# What Makes a Minibinder Suit a Helical Target Surface

The target is a stretch of isopropylmalate/homocitrate/citramalate synthase from Cyanophyceae, possibly one domain of the full protein. Its binding site is built mostly from helices. One part is rich in greasy and aromatic residues, including L7, L11, F14 and L15. Another holds F32, F39, Y61, I64 and W68, with the positively charged K72 and K75 close by. Polar residues such as N33, N44 and N48 are scattered between them, and a loop contributes Y21 and its neighbors.

The binder is a 71-residue minibinder with three helices. Each change below was made on the best design so far, and was kept only if the result was predicted to bind better. Nothing here was tested in a laboratory: the structures and the effects on binding are all computed.

Target sequence: MNQYSDLLSELSDFLYPRSPYYGQINSEYLAFNAQLQDFSQRVNYICNLQTGGKLSSEEAYKQIQVLWKQLKTTKKKILV

Starting binder sequence: DNRRRRRIRRLLERVKEFMDELAERAPNDELRELIDEMIDFFEEMKNNGEEDDVVLFAGRQILRIIRRLLQ

## L11N

The first change was L11N, on helix 1 of the binder. The predicted binding was about unchanged relative to the starting design, so L11 stayed. L11 had rested against the target's F14, and N11 still touched that ring. Asparagine is polar and leucine is greasy, so the swap might have been expected to cost something. The retained contact with F14 may be why it did not.

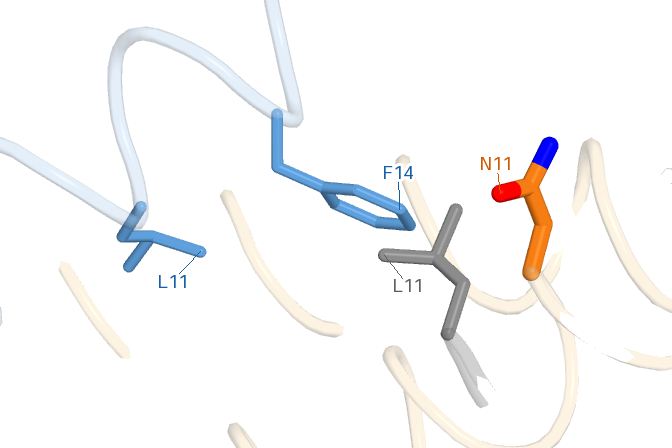
Close-up of L11N, with the old side chain in gray, the new one in orange and the target's L11 and F14 in blue. Dashes in these pictures mark polar contacts in a single prediction; the description keeps to bonds found in a majority of the models.

## L34F and R60I

This design combined L34F on helix 2 with R60I on helix 3. Its affinity for the target was predicted to worsen, and neither change was kept. L34 had sat among the target's I64, Q65 and W68; F34 met Y61, I64 and W68 instead. R60 had hydrogen-bonded to the backbone of F14, a bond that I60 could not make. The whole binder also shifted on the target. Phenylalanine's extra bulk or the lost arginine could each be responsible, and this pair does not separate them.

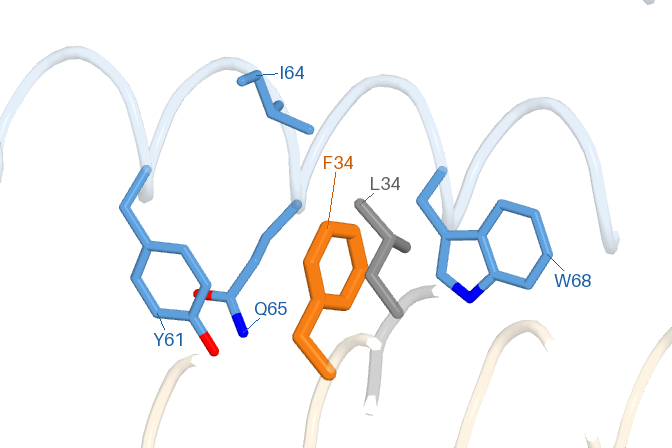
Close-up of L34F beside the target's Y61, I64, Q65 and W68.

## E21L and E30V

Here E21L on helix 1 was joined by E30V on helix 2. With both in place, binding was expected to decrease greatly relative to the best design so far, which was left as it was. E21 had only grazed the target's L7, while E30 had lain against Y61. The model could not place either new side chain reliably, so there are no new contacts to interpret. The contacts do not explain the size of the loss, or say which change caused it.

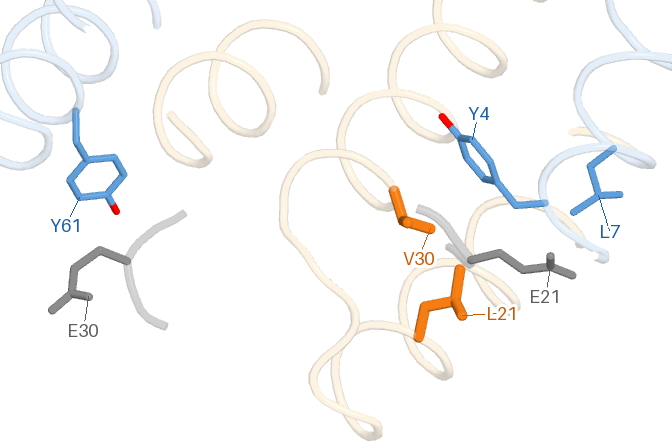
Close-up of E21L and E30V, laid onto the earlier design's pose, near the target's Y4, L7 and Y61.

## E21M

E21M placed a different greasy side chain at the same helix 1 position, this time alone. Introducing it was predicted to keep the binder's affinity about the same, and E21 remained. M21 settled against the target's L7, which E21 had scarcely reached. Methionine is a natural partner for leucine, but this added contact came with no predicted gain. It may be that this spot contributes little either way.

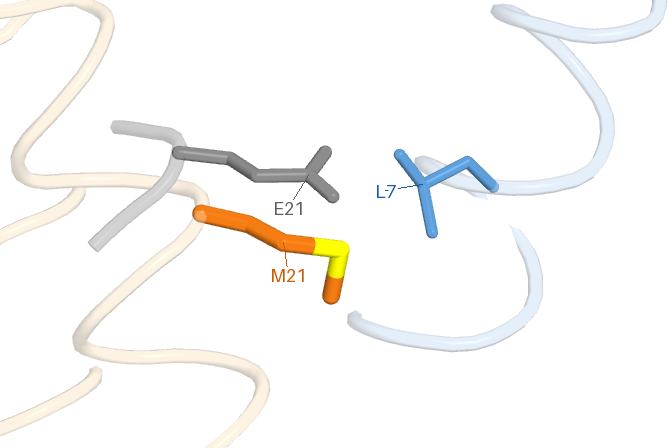
Close-up of E21M next to the target's L7.

## R14K

R14K exchanged one positively charged residue for another on helix 1. The variant showed about unchanged predicted binding, and R14 was retained. R14 had formed a salt bridge with the target's E10. K14 lay against F14 instead, while elsewhere the binder's R4 gained a hydrogen bond to Y21 and R60 lost its bond to the backbone of F14. Keeping the positive charge near an acidic residue may have helped to hold the balance.

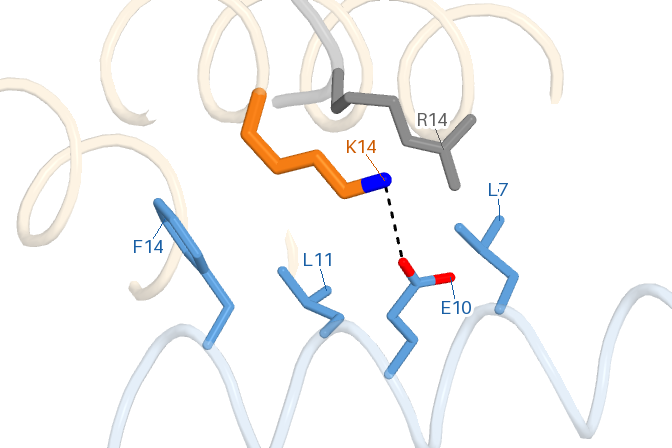
Close-up of R14K with the target's L7, E10, L11 and F14.

## R67Y

R67Y replaced a long, charged side chain on helix 3 with an aromatic one. On the prediction, the change seems not to matter for binding, and it was not carried forward. R67 had made a hydrogen bond to the target's Y16. Y67 gave that up and nestled among L8, L11 and L15. The likely reason is a trade: one polar contact was lost, and greasy contact that suits an aromatic ring was gained.

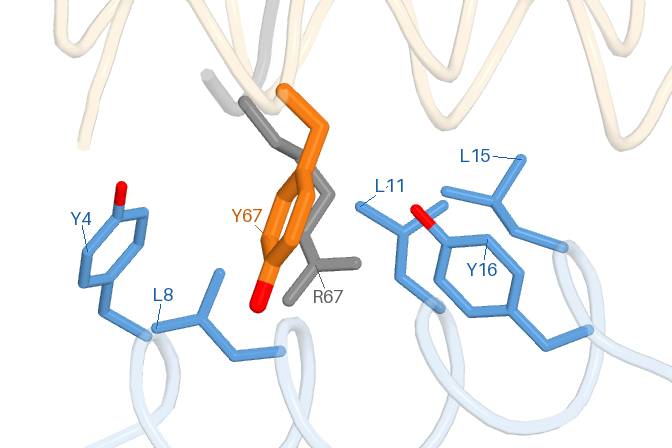
Close-up of R67Y with the target's Y4, L8, L11, L15 and Y16.

## E33K and L34F

This design brought L34F back, now paired with its helix 2 neighbor E33K. The predicted binding was weakened relative to the best design so far, so both original residues stayed. Position 33 had no steady contact with the target before or after the change. F34 again touched Y61, I64 and W68, and the binder again shifted. L34F has now appeared in two weaker designs with different partners. That makes its bulk a reasonable suspect, though it was never tried alone.

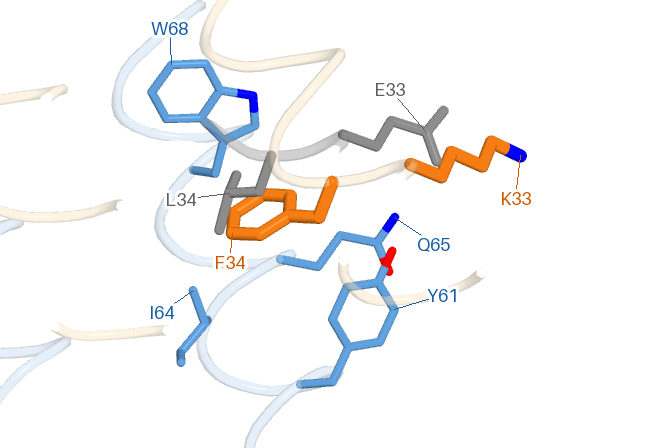
Close-up of L34F, made together with E33K, beside the target's Y61, I64, Q65 and W68.

## F41N and L69M

F41N on helix 2 was combined with L69M on helix 3. The design's affinity for the target was predicted to be far worse, and neither change was adopted. F41 had been a hub, touching the target's F32, W68, K72 and K75. N41 kept only W68 and K75. L69 had rested on V43, whereas M69 turned to I64. A small polar side chain is a poor stand-in for an aromatic ring beside F32 and W68, which may account for the loss, but the pair leaves L69M's share open.

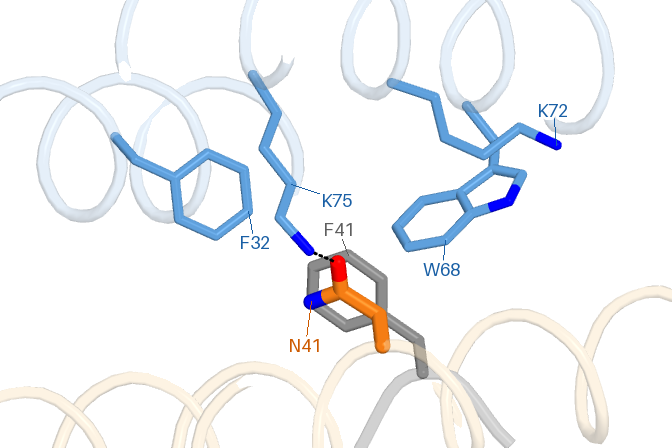
Close-up of F41N with the target's F32, W68, K72 and K75.

## E21W

E21W set the largest natural side chain at this helix 1 position. With W21 in place, binding was expected to stay about level with the best design so far, and E21 was kept. The ring reached the target's Y4 and L7, where E21 had only brushed L7. As with E21M, more greasy contact brought no predicted benefit. The contacts alone do not say why.

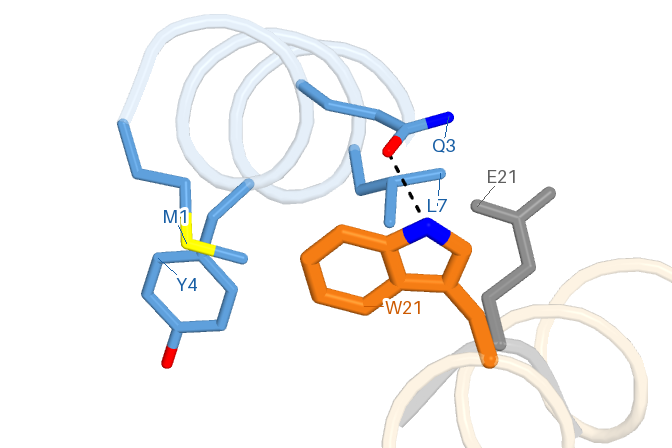
Close-up of E21W near the target's M1, Q3, Y4 and L7.

## E50A

E50A removed a negative charge from the loop between helices 2 and 3. Introducing it was predicted to leave the binder's affinity about where it was, so E50 remained. E50 had formed a salt bridge with the target's K75, and A50 made no steady contact. In the new model, however, the binder's E44 formed its own salt bridge with K75. That substitution may explain why losing one acid cost so little.

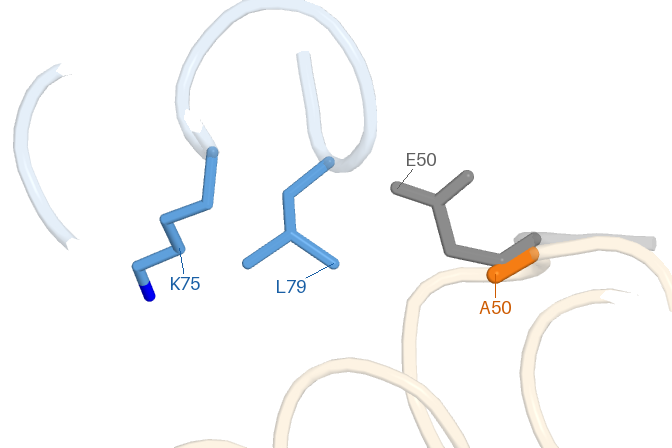
Close-up of E50A with the target's K75 and L79.

## F57G and L69M

This design joined F57G to L69M, both on helix 3. The variant showed about unchanged predicted binding, and neither change was kept. F57 had covered the target's N33, L36 and Q37, while G57 barely met L15. M69 again moved from V43 to I64. Losing an entire aromatic side chain without a predicted penalty is surprising, and the contacts do not explain it. The result also suggests that L69M need not be harmful, at least in this company.

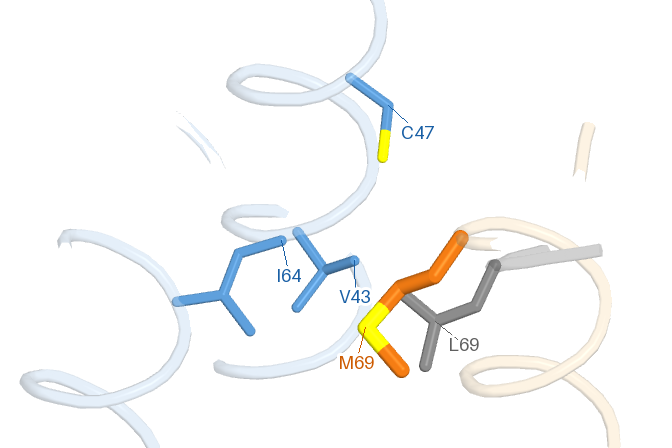
Close-up of L69M, made together with F57G, near the target's V43, C47 and I64.

## V54E

V54E put an acidic side chain at the start of helix 3. On the prediction, this change seems to help binding, and the design became the new best, with E54 carried forward. V54 had only lain against the target's Y29. E54 kept that contact and added a hydrogen bond to N33, while the binder's E50 gained one to Y29. Valine cannot form such a bond through its side chain, so the new polar pairing is a plausible source of the gain.

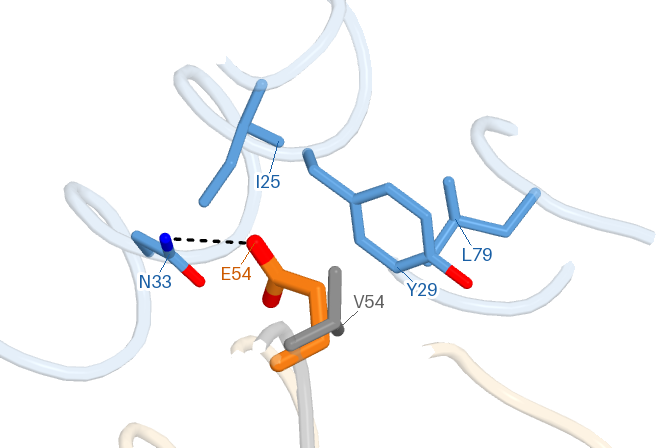
Close-up of V54E with the target's I25, Y29, N33 and L79.

## F57N

F57N returned to position 57, now in the design carrying E54. The predicted binding was greatly weakened relative to the best design so far, so F57 stayed. F57 had rested on the target's N33 and Q37; N57 only skimmed Y21, G23 and N33. The hydrogen bond from E54 to N33 also disappeared. G57 had been tolerated earlier, so lost bulk alone is not a sufficient reason. One possibility is that asparagine's polar group was poorly satisfied here, but the two tests had different surroundings.

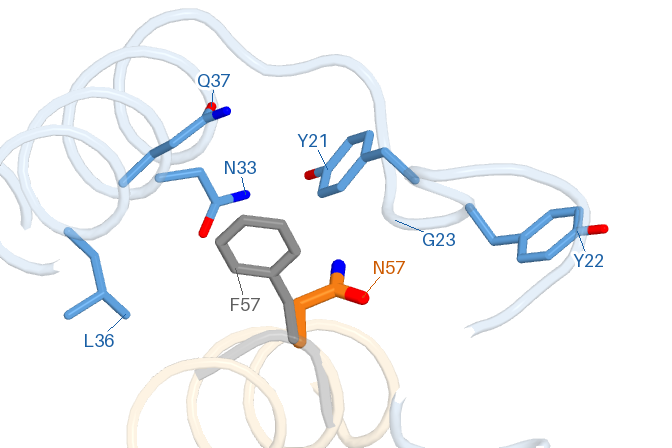
Close-up of F57N with the target's Y21, Y22, G23, N33, L36 and Q37.

## L34D

L34D introduced a negative charge in the middle of helix 2. Affinity for the target was predicted to worsen greatly, and L34 was retained. L34 had been in contact with the target's I64 and Q65. The model gave no dependable position for D34, so its new contacts cannot be read. A charged side chain is costly to bury beside a greasy residue such as I64, which is the likely difficulty.

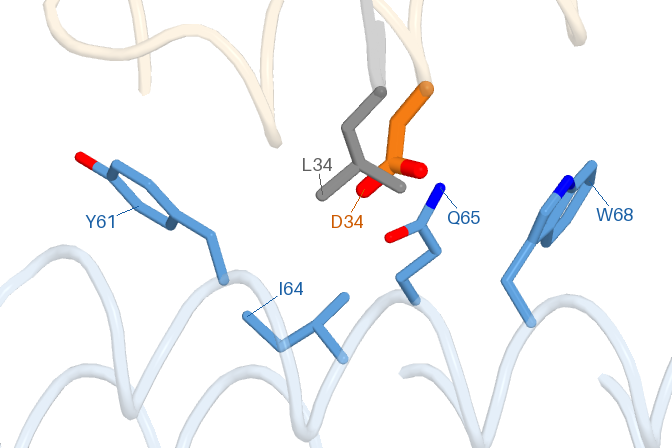
Close-up of L34D, laid onto the earlier design's pose, with the target's Y61, I64, Q65 and W68.

## L56M

L56M exchanged one greasy side chain for another on helix 3. With M56 in place, binding was expected to stay about level with the best design so far, and L56 was kept. L56 had touched the target's Y21, while M56 reached F14. Both partners are aromatic and both side chains are greasy, so like may simply have replaced like.

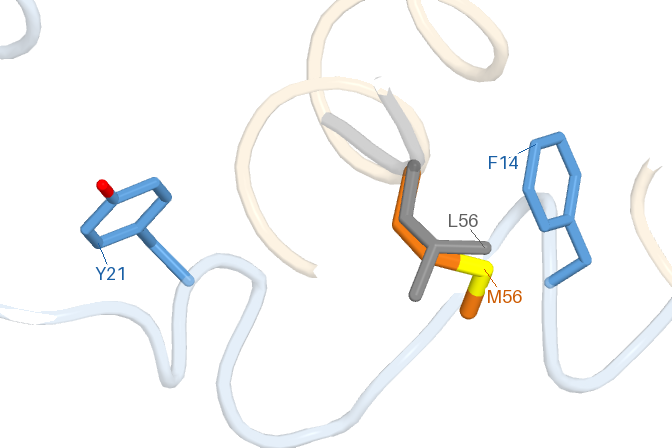
Close-up of L56M with the target's F14 and Y21.

## E30Q and I65V

This design paired E30Q on helix 2 with I65V on helix 3. Introducing the two together was predicted to raise the binder's affinity, and both were carried forward alongside E54. E30 had sat near the target's E58 and Y61; Q30 kept only Y61. V65 held the same three neighbors as I65: F39, S40 and V43. Glutamine removes a negative charge close to the acidic E58, which may have eased a repulsion. Since the changes came together, the credit cannot be divided.

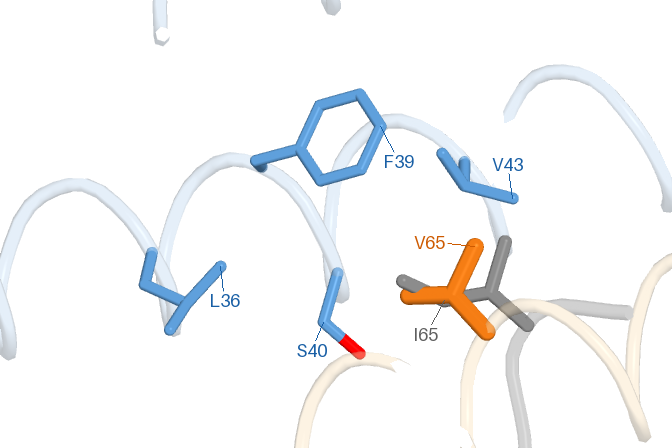
Close-up of I65V, made together with E30Q, near the target's L36, F39, S40 and V43.

## F18Y and L22F

F18Y and L22F altered two neighboring contact positions on helix 1. The variant showed reduced predicted binding, and both original residues were kept. F18 had reached L7, E10, L11 and F14 on the target. Y18 instead met Q3, Y4 and L7 and hydrogen-bonded to the backbone of Y4. L22 had touched L11, while F22 moved to M1 and Y4. The binder shifted as a whole, perhaps because the larger side chains did not fit the old arrangement. The pair does not show which mattered more.

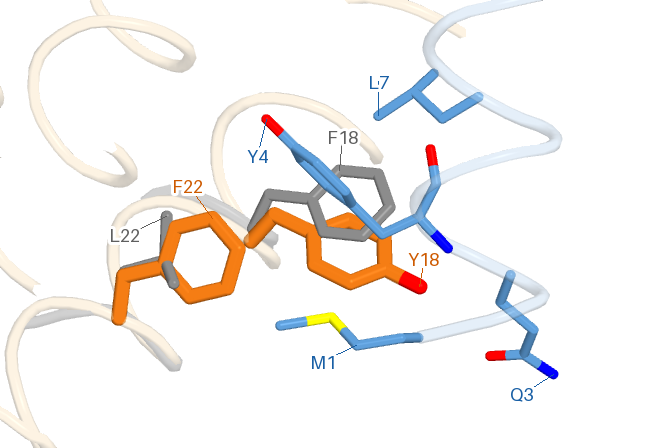
Close-up of F18Y and L22F, with the old binder laid onto the new pose, near the target's M1, Q3, Y4 and L7.

## V15A

V15A trimmed a small greasy side chain on helix 1. On the prediction, the change seems to hurt binding badly, and V15 stayed. Both V15 and A15 touched the target's F14, so the contact was not lost outright. Yet the binder shifted, and its E51 came away from Y29. Alanine is smaller than valine and may have filled the space beside F14 less well.

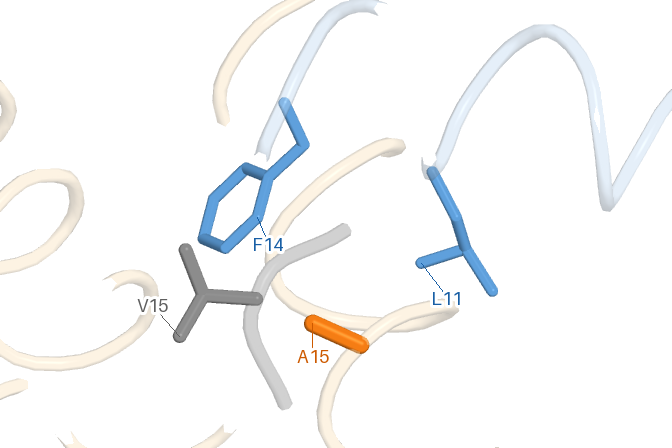
Close-up of V15A with the target's L11 and F14.

## The overall best design

The best design carried three changes from the start: V54E, E30Q and I65V. It was predicted to bind far better than the starting design.

Final binder sequence: DNRRRRRIRRLLERVKEFMDELAERAPNDQLRELIDEMIDFFEEMKNNGEEDDEVLFAGRQILRVIRRLLQ

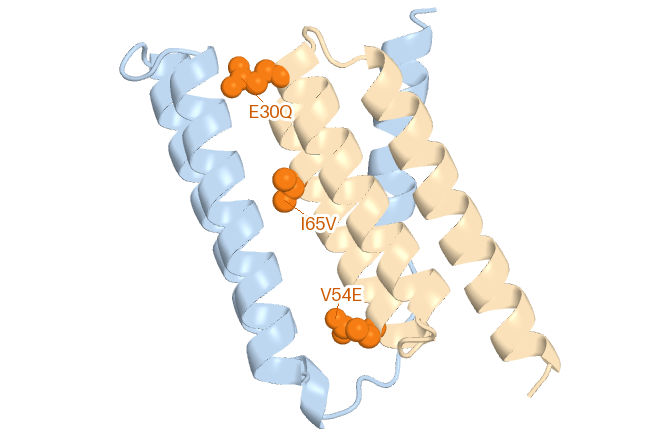
The whole final complex, with the target in pale blue, the binder in pale orange and the changed side chains E54, Q30 and V65 as orange spheres.

## What this target wants from a binder

The predictions favor a greasy core with well-chosen polar contacts around it. On helix 1, V15 should keep its size against F14, and F18 and L22 are best left as they are, though those two were only changed together. On helix 2, position 34 favors leucine: aspartate was predicted to be far worse, and phenylalanine appeared only in weaker designs, always with a partner. F41 looks valuable beside F32 and W68, although its one replacement also came with a second change.

Helix 3 favors an acid at position 54, where it can pair with N33 while staying against Y29. Valine at 65 and glutamine at 30 are favored as a pair, with the removal of charge near E58 a possible benefit. At position 57, asparagine is best avoided, while the tolerance of glycine there remains unexplained.

Positions 11, 14, 21, 50, 56 and 67 accepted the single changes tried with little predicted effect, so extra contact there is not a gain in itself. The main things to avoid are charge at position 34, lost volume at position 15, and bulk that makes the whole binder shift.